An asparagine, set in a loop between a leucine and a tyrosine, is our landmark on the target, a YlxR family protein from an unclassified Spiroplasma. The binder is a nanobody. All structures and binding effects here are computed, and none is measured.

The target sequence: MAKQKLVYRQCIVTKVVVLRSELIRVVKTKQEQVLVDLNYCLAGKGAYVKREVAIIEKMQKKQLLEKIFKTQIVDNIYLLLLKVVKEQEHSN

The starting nanobody: EVQLVESGGGVVQPGRSLRLSCAASGFTLRPYQMHWVRQAPGKGLEWIGWILVGDISQYNPSLKSLVTISRDDSTNTLYLQMNSLRAEDTAIYYCARGASGFDLAGLPYWGKGTLVTVSS

The predicted pose of the binder on its target:
């Protein structure tokens, strides 16, 4: 079995450093597109947030993605994040 | 054993539509994010989009108007519908499975790909 490298990232809402697997990555690509990156595989500048509805809602209220990416965020990214987290809660 | 087998590729005229299939075995699609990725000759990998249960999806914005990803959990099959094909859509098309849940990075399982050639 190849060595597994643990990756840690800071949640942009809580400021707590946790395993990357506990976070959703949002990426700003070189083409200035903001995408949800569920598998940590897309190139670009990443921002990480805990997989919790309340935390996503706080992130949206504070406009943290806009601040980190220095761009306007259309509402569909926050809505997509909420859908993903809610679906994960139902699957668990 | 996890297997993904793409099919439906071939030679197609510009402007036509094509639906690719990805038959999954060794696991059920339902809990996984499923991806389509393509590689044009001599180029790097280009991500097309992903789909989750509940009709949750996201697409590469440059391809969003041309493609639709769907899944049929009863047949354990993932689909990629491509419309208004152009020569630049010539590529090997792969389906790939994300990790269970969100605990691992990357796309650990890939199919062998199916070649689509758009030629007049």
């Amino acid at each position: 079995m190849a060595k597994q490298k643990l990756v840690y990232r800071q949640c942009i809402v809580t400021k707590v450093v946790v395993l990357r697997s506990e976070l959703i990555r949002v990426v700003k690509t070189k083409q200035e597109q903001v995408l949800v990156d569920l598998n940590y595989c897309l190139a670009g500048k990443g921002a990480y947030v805990k997989r919790e509805v309340a935390i996503i809602e706080k992130m949206q209220k504070k406009q943290l993605l806009e601040k980190i990416f220095k761009t306007q965020i259309v509402d569909n990214i926050y809505l997509l994040l909420l859908k993903v987290v809610k679906e994960q809660e139902h699957s668990n | 054993e996890v297997q993904l087998v793409e099919s439906g590729g071939g030679v197609v005229q510009p402007g036509r539509s094509l639906r690719l299939s990805c038959a999954a075995s060794g696991f059920t699609l339902r809990p996984y994010q499923m991806h389509w990725v393509r590689q044009a000759p001599g180029k790097g990998l280009e991500w097309i989009g992903w789909i989750l249960v509940g009709d949750i999806s996201q697409y590469n914005p440059s391809l969003k108007s041309l493609v639709t990803i769907s899944r049929d959990d009863s047949t354990n099959t993932l689909y990629l519908q491509m419309n208004s094909l152009r020569a630049e859509d010539t590529a090997i098309y792969y389906c790939a499975r994300g990790a269970s849940g969100f605990d691992l990075a990357g796309l650990p399982y890939w199919g062998k790909g199916t070649l689509v050639t758009v030629s007049s």

Residues are numbered sequentially along each chain, with no antibody scheme. Each trial is built on the best design so far, the parent, and compared with it.

Trial 1 makes Q58Y in CDR2 and G106Y in CDR3. The variant is predicted to bind less strongly than the parent, here the starting nanobody. Neither molecule can be placed reliably on the target, so contacts cannot tell us what the tyrosines do.

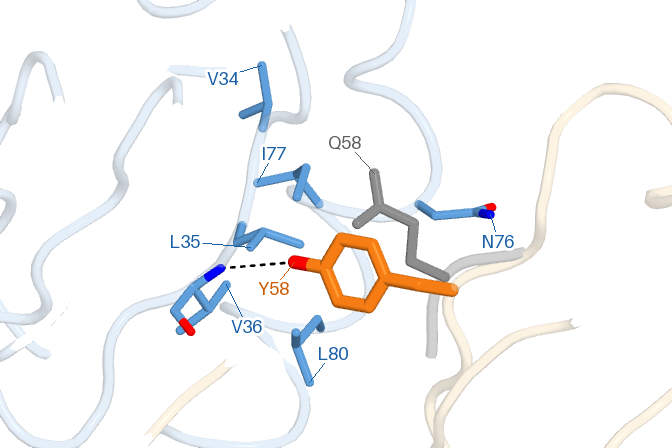
Q58Y near target Leu35, Val36 and Leu80, with the old binder laid onto the new pose, the old side chain gray, the new one orange and target residues blue. Dashes in these pictures mark polar contacts in a single prediction; only those that persist from model to model count as bonds in the text.

Trial 2 pairs I56N with Q58F and gives a predicted loss of affinity. One CDR2 position turns polar and another aromatic, but with the pose still uncertain we cannot say why this is unfavorable.

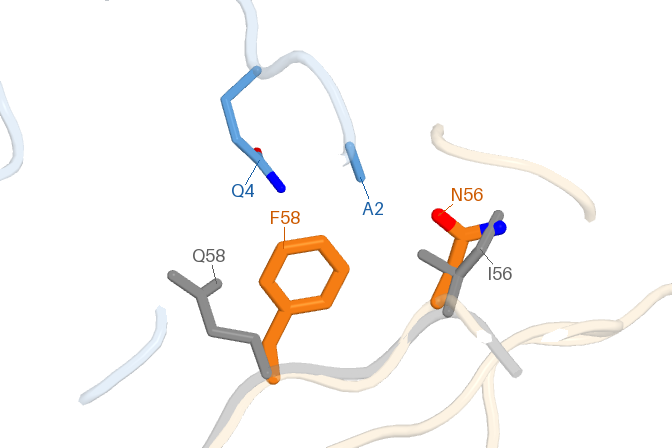
Q58F and I56N with target Ala2 and Gln4, the old binder laid onto the new pose.

Trial 3 introduces I56R and G98K: predicted binding deteriorates versus the parent. Positive charge enters both CDR2 and CDR3, and no dependable interface appears.

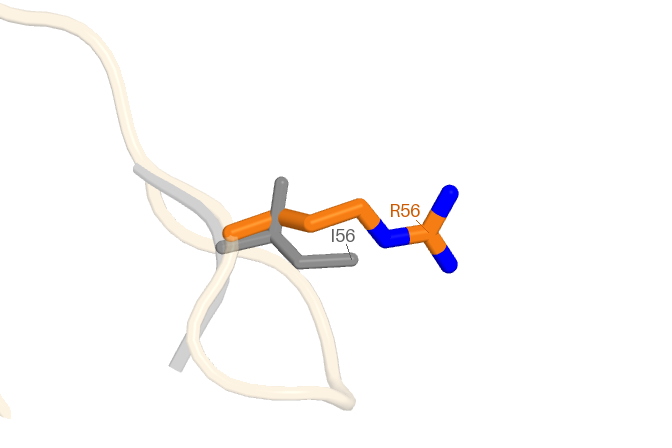
I56R, the old binder laid onto the new pose, with no target residue close enough to draw.

Trial 4 sets Q33N and Q58L against the parent, and the predicted advantage goes to the parent. One amide is shortened in CDR1 and another removed from CDR2, again with no trustworthy contacts to interpret.

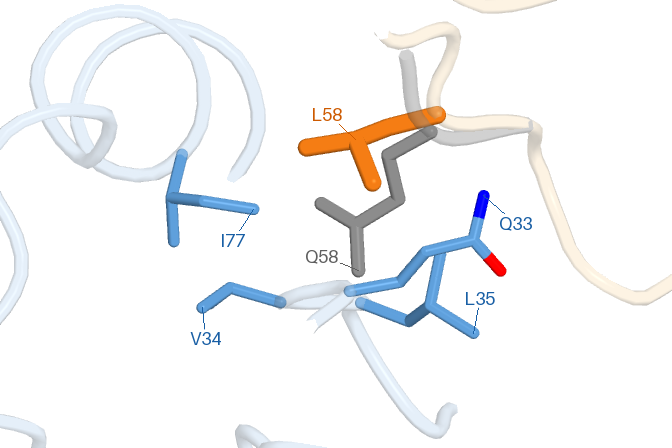
Q58L near target Gln33, Leu35 and Ile77, the old binder laid onto the new pose.

Trial 5 combines I56R with Y59M. It seems from the prediction that this variant binds less strongly than the parent. These CDR2 substitutions leave the placement unresolved, and the starting nanobody remains the parent.

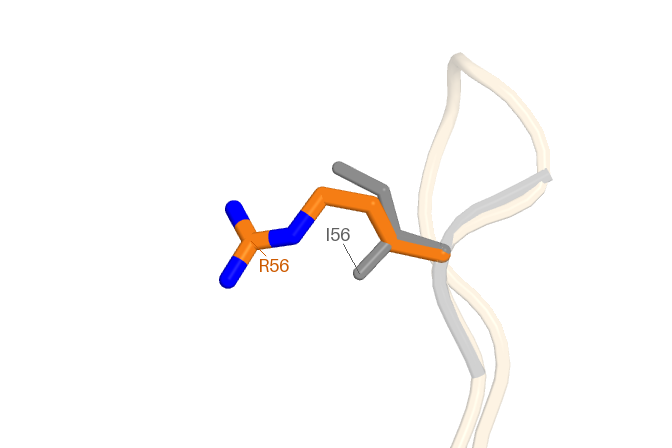
I56R, the old binder overlaid on this variant's pose, with no target residue in drawing range.

Trial 6, V53S with L104R, gives a large predicted gain in affinity. There is now a defined pose to read. In CDR2, the hydroxyl-bearing Ser53 hydrogen-bonds to Glu87 on a target helix, something a valine side chain cannot do. In CDR3, Arg104 rests against target Gln4. Both substitutions put a polar group beside a polar partner, which plausibly helps settle the binder, although we cannot divide the credit. Both are carried forward.

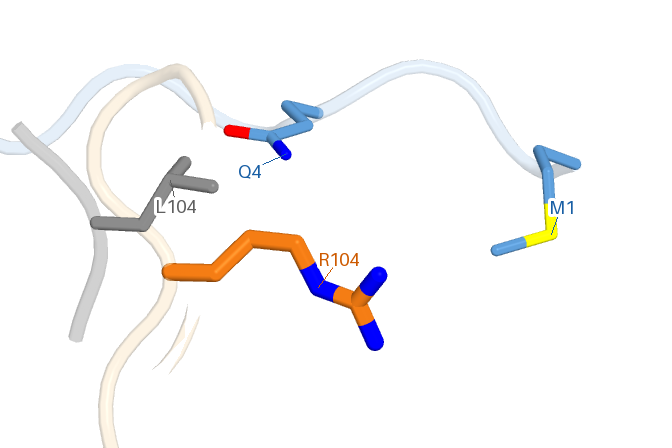
L104R with target Met1 and Gln4.

Trial 7 makes G98T and G106T: predicted binding holds roughly steady versus the parent. In the parent's CDR3, Gly98 grazes target Asn39, our landmark, and Gly106 bonds to it backbone to backbone. Thr98 still only grazes it, while Thr106 has no lasting contact. The pose shifts, so that binder His35 loses its hydrogen bond to Asn39, binder Trp50 lets go of target Val36, and binder Gln33 gains a hydrogen bond to Asn39. Different arrangements can evidently come out about even. The parent is kept.

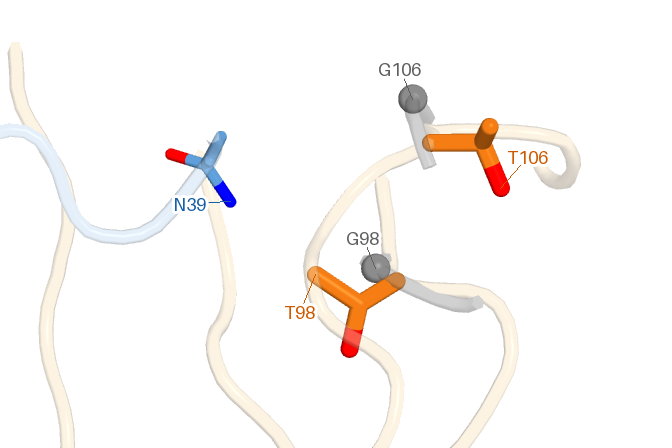
G106T and G98T around target Asn39, the old binder laid onto the new pose.

Trial 8 compares I56S and A99S with the parent, and the parent has a large predicted advantage. Binder Ile56 lies against target Lys83 and Glu87, and binder Ala99 brushes target Asn39; the variant has no reliable placement. Charged side chains have hydrocarbon stems, which isoleucine can cover far better than serine. Losing that cover is a plausible cause, though A99S may contribute.

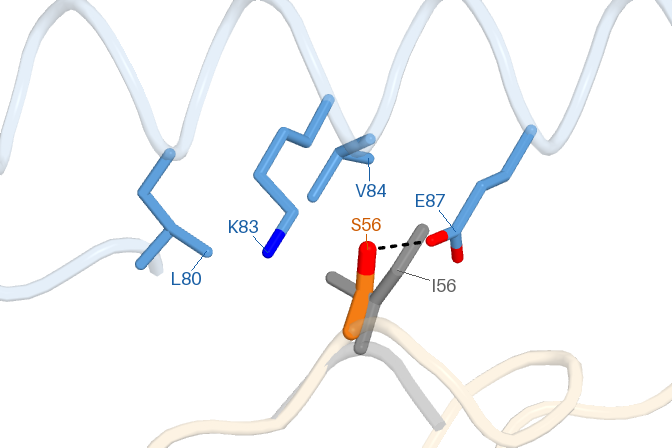
I56S with target Leu80, Lys83, Val84 and Glu87.

Trial 9 makes S57T and P108D, and the variant is predicted to bind much more strongly than the parent. Binder position 57, in CDR2, only skims target Leu80 before and after, and position 108, in CDR3, has no consistent partner in either form. Elsewhere, binder Ser53 settles against target Glu87, and binder Leu107 leaves target Asn39. These small changes do not explain so large a gain; an effect on loop shape is one possibility. Both substitutions join the parent.

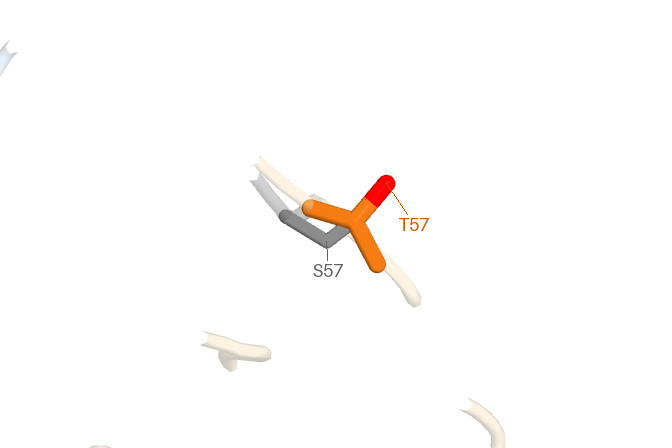
S57T, with no target residue near enough to be drawn.

Trial 10, Q58V alone, gives a large predicted loss of affinity. Binder Gln58 fits against target Leu35, Val36 and Leu80 and hydrogen-bonds to the Val36 backbone. With valine, the pose becomes uncertain. A hydrophobic neighborhood does not always call for a hydrophobic residue: this target strand also offers a polar backbone group, and the valine side chain can make no hydrogen bond to it.

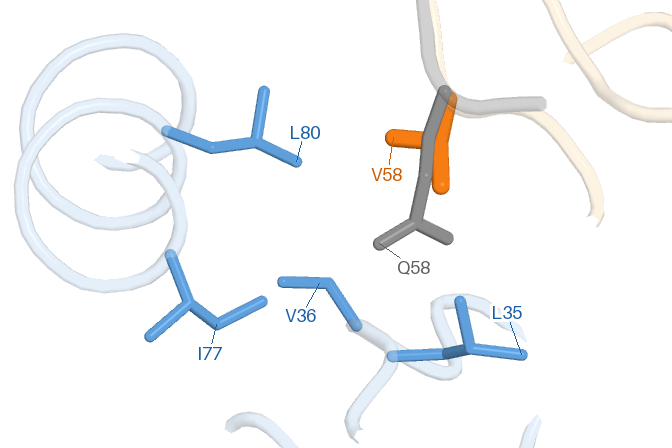
Q58V with target Leu35, Val36, Ile77 and Leu80, the variant laid onto the parent's pose.

Trial 11 introduces W50F and A105I: predicted binding deteriorates versus the parent. Trp50, in CDR2, touches target Val36, Leu38 and Leu80 and hydrogen-bonds to the Val36 backbone. Phenylalanine, smaller and without a ring NH, keeps only Leu38. Meanwhile binder position 105 trades contact with target Tyr40 for contact with target Arg20. The missing indole is a reasonable explanation, but this pair does not isolate it.

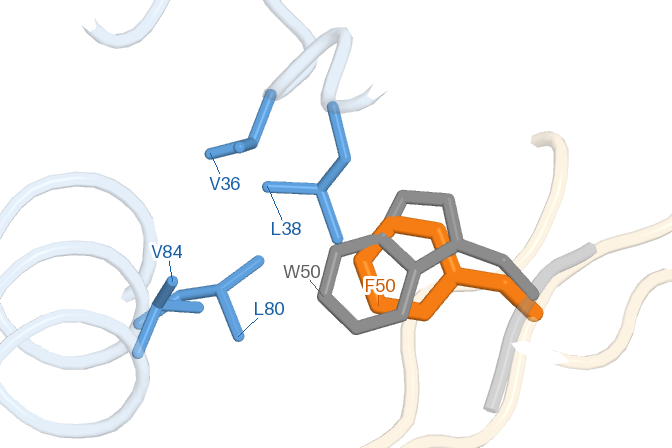
W50F with target Val36, Leu38, Leu80 and Val84.

Trial 12 sets Q33V against the parent, and the predicted advantage goes to the variant. This CDR1 position leans on target Leu38 both before and after, and binder Leu52 gains contact with target Glu87. Valine probably makes a better neighbor for leucine because it brings no amide needing a partner. Compare binder position 58, where the same exchange removes a glutamine that does hydrogen-bond to the target. Val33 is carried forward.

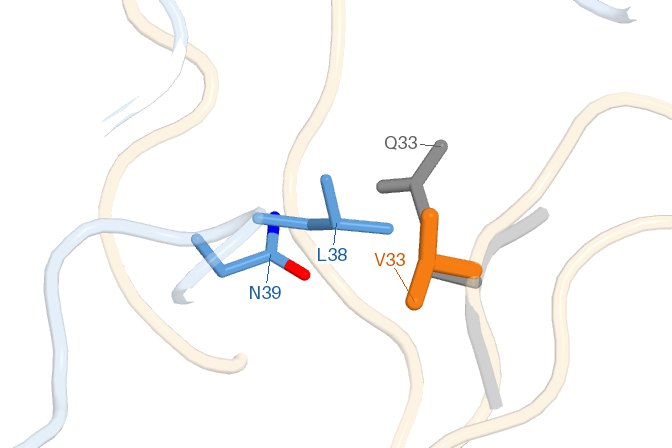
Q33V with target Leu38 and Asn39.

Trial 13 makes G98V. It seems from the prediction that the variant binds far less strongly than the parent. Valine presses on target Asn39, which glycine only grazes, and binder Ala105 gains contact with target Tyr40. However, the backbone of binder Ala99 loses its hydrogen bond to Asn39, and binder Phe102 and Arg104 lose theirs to target Ser21. In this parent, added bulk appears to push CDR3 out of its hydrogen-bonding position.

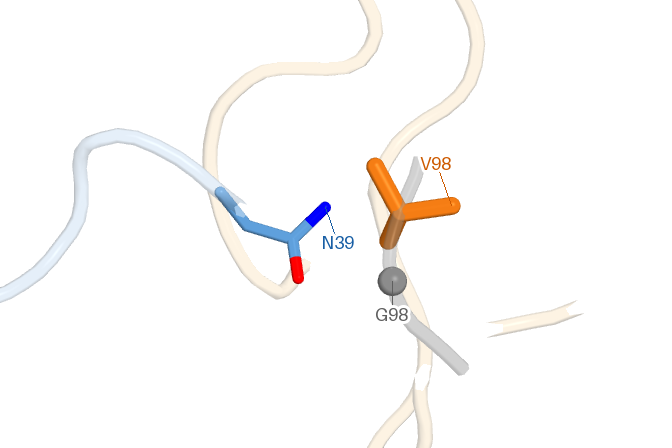
G98V beside target Asn39.

Trial 14, S53D with G98N, gives a large predicted loss of affinity. Binder Asp53 still touches target Glu87, but a hydrogen bond gives way to neighboring negative charges. Binder Asn98 presses on target Asn39, which loses its hydrogen bonds to binder His35 and Ala99, and the bond from binder Phe102 to target Ser21 also goes. New packing by binder Ala105 and Leu107 apparently cannot compensate. Repulsion, crowding or both may be responsible.

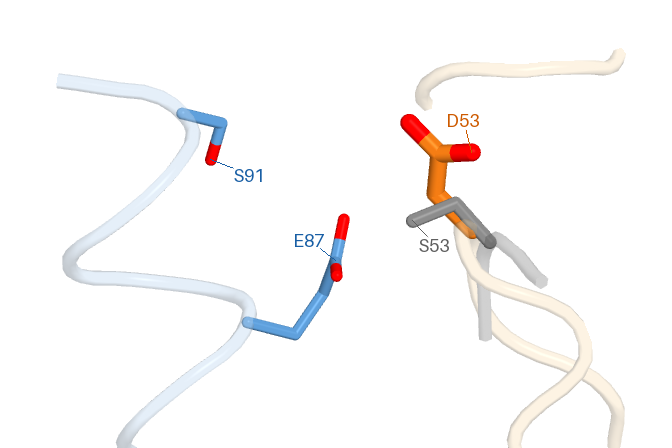
S53D with target Glu87 and Ser91.

Trial 15 introduces Q58W: predicted binding deteriorates sharply versus the parent. Tryptophan keeps contact with target Leu35, Val36 and Leu80 and extends to Asn76 and Ile77, but the hydrogen bond to the Val36 backbone disappears. Further off, binder Leu107 meets target Cys41, while binder Arg104 stops packing against target Ser21. Small valine and large tryptophan both fare badly here, which suggests that glutamine's well-placed amide matters more than extra surface.

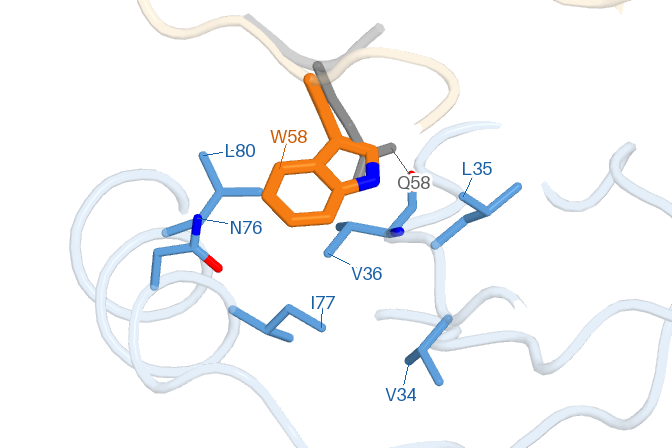
Q58W with target Leu35, Val36, Asn76, Ile77 and Leu80.

Trial 16 compares G98T and D103Q with the parent, and the predicted advantage lies heavily with the parent. Binder Asp103 forms a salt bridge with target Arg20, whereas neutral Gln103 merely brushes target Ser21. Binder Thr98 presses on target Asn39, Ala99 loses its bond to that residue, and binder Arg104 loses its hold on Ser21. Recall that G98T is part of a tie in trial 7, with a different parent and a shifted pose. Its cost may depend on context, so we cannot assign this loss to the salt bridge alone.

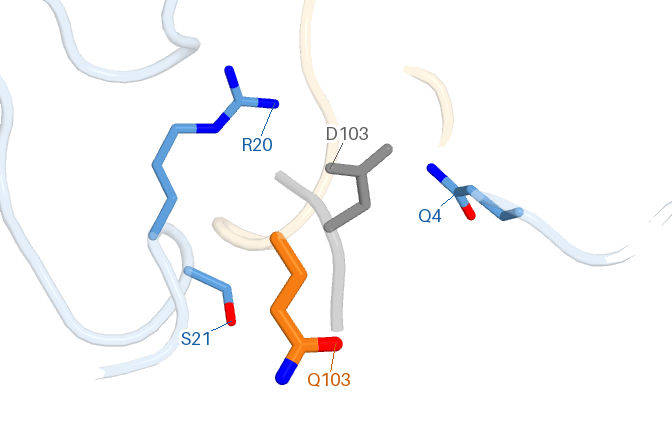
D103Q with target Gln4, Arg20 and Ser21.

Trial 17 makes L52Q and G106A, and the variant is predicted to bind far less strongly than the parent. Binder Leu52 lies on target Val84 and Glu87, and binder Gly106 shares a backbone hydrogen bond with target Asn39; the variant cannot be placed with confidence. Glutamine may suit the valine poorly, or alanine may restrict a backbone shape that glycine allows. The tie involving Thr106 cautions against calling that glycine indispensable.

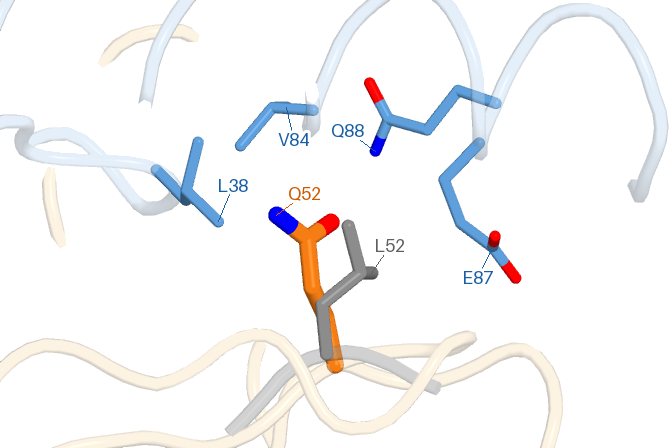
L52Q with target Leu38, Val84, Glu87 and Gln88, the variant laid onto the parent's pose.

The best design overall comes from trial 12 and carries Q33V, V53S, S57T, L104R and P108D. Its modelled interface is confident, and it is predicted to bind far better than the starting nanobody.

Its sequence: EVQLVESGGGVVQPGRSLRLSCAASGFTLRPYVMHWVRQAPGKGLEWIGWILSGDITQYNPSLKSLVTISRDDSTNTLYLQMNSLRAEDTAIYYCARGASGFDRAGLDYWGKGTLVTVSS

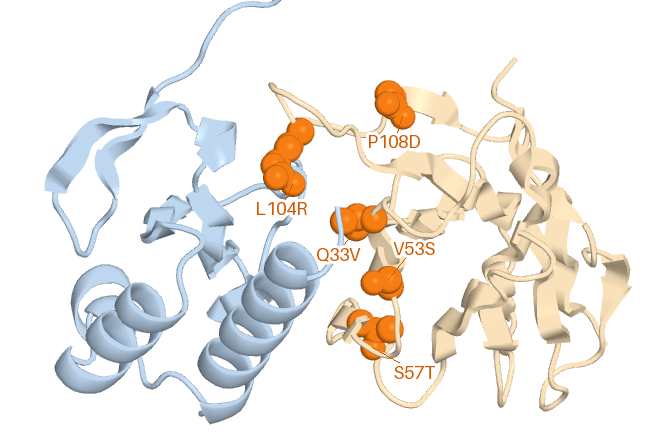
The whole final complex, with the target pale blue, the binder pale orange and the side chains that differ from the start as orange spheres.

What, then, does this target want? Along the target's Leu35 and Val36 and the nearby Leu80, the predictions favor side chains that both pack and hydrogen-bond to the strand backbone, as binder Trp50 and Gln58 do. Beside target Leu38 they favor nonpolar valine at binder position 33. Against the target helix bearing Lys83, Val84 and Glu87, they favor aliphatic Leu52 and Ile56 with a small, neutral hydrogen-bonding Ser53, though that evidence comes from paired substitutions. The framework adds packing, with Trp47 on target Leu42 and Pro61 on target Gln33 and Leu35.

Around target Asn39, the favored design supplies hydrogen bonds from binder His35 and the backbones of Ala99, Arg104 and Gly106, with Gly98 leaving room. Its CDR3 also bonds to target Ser21 through Phe102 and Arg104 and offers acidic Asp103 to target Arg20. Binder Thr57 and Asp108 are favored as a pair, for reasons the contacts do not show. The predictions argue against replacing binder Gln58, adding bulk at position 98 in this pose, putting negative charge beside target Glu87, and trading hydrogen bonds for extra packing.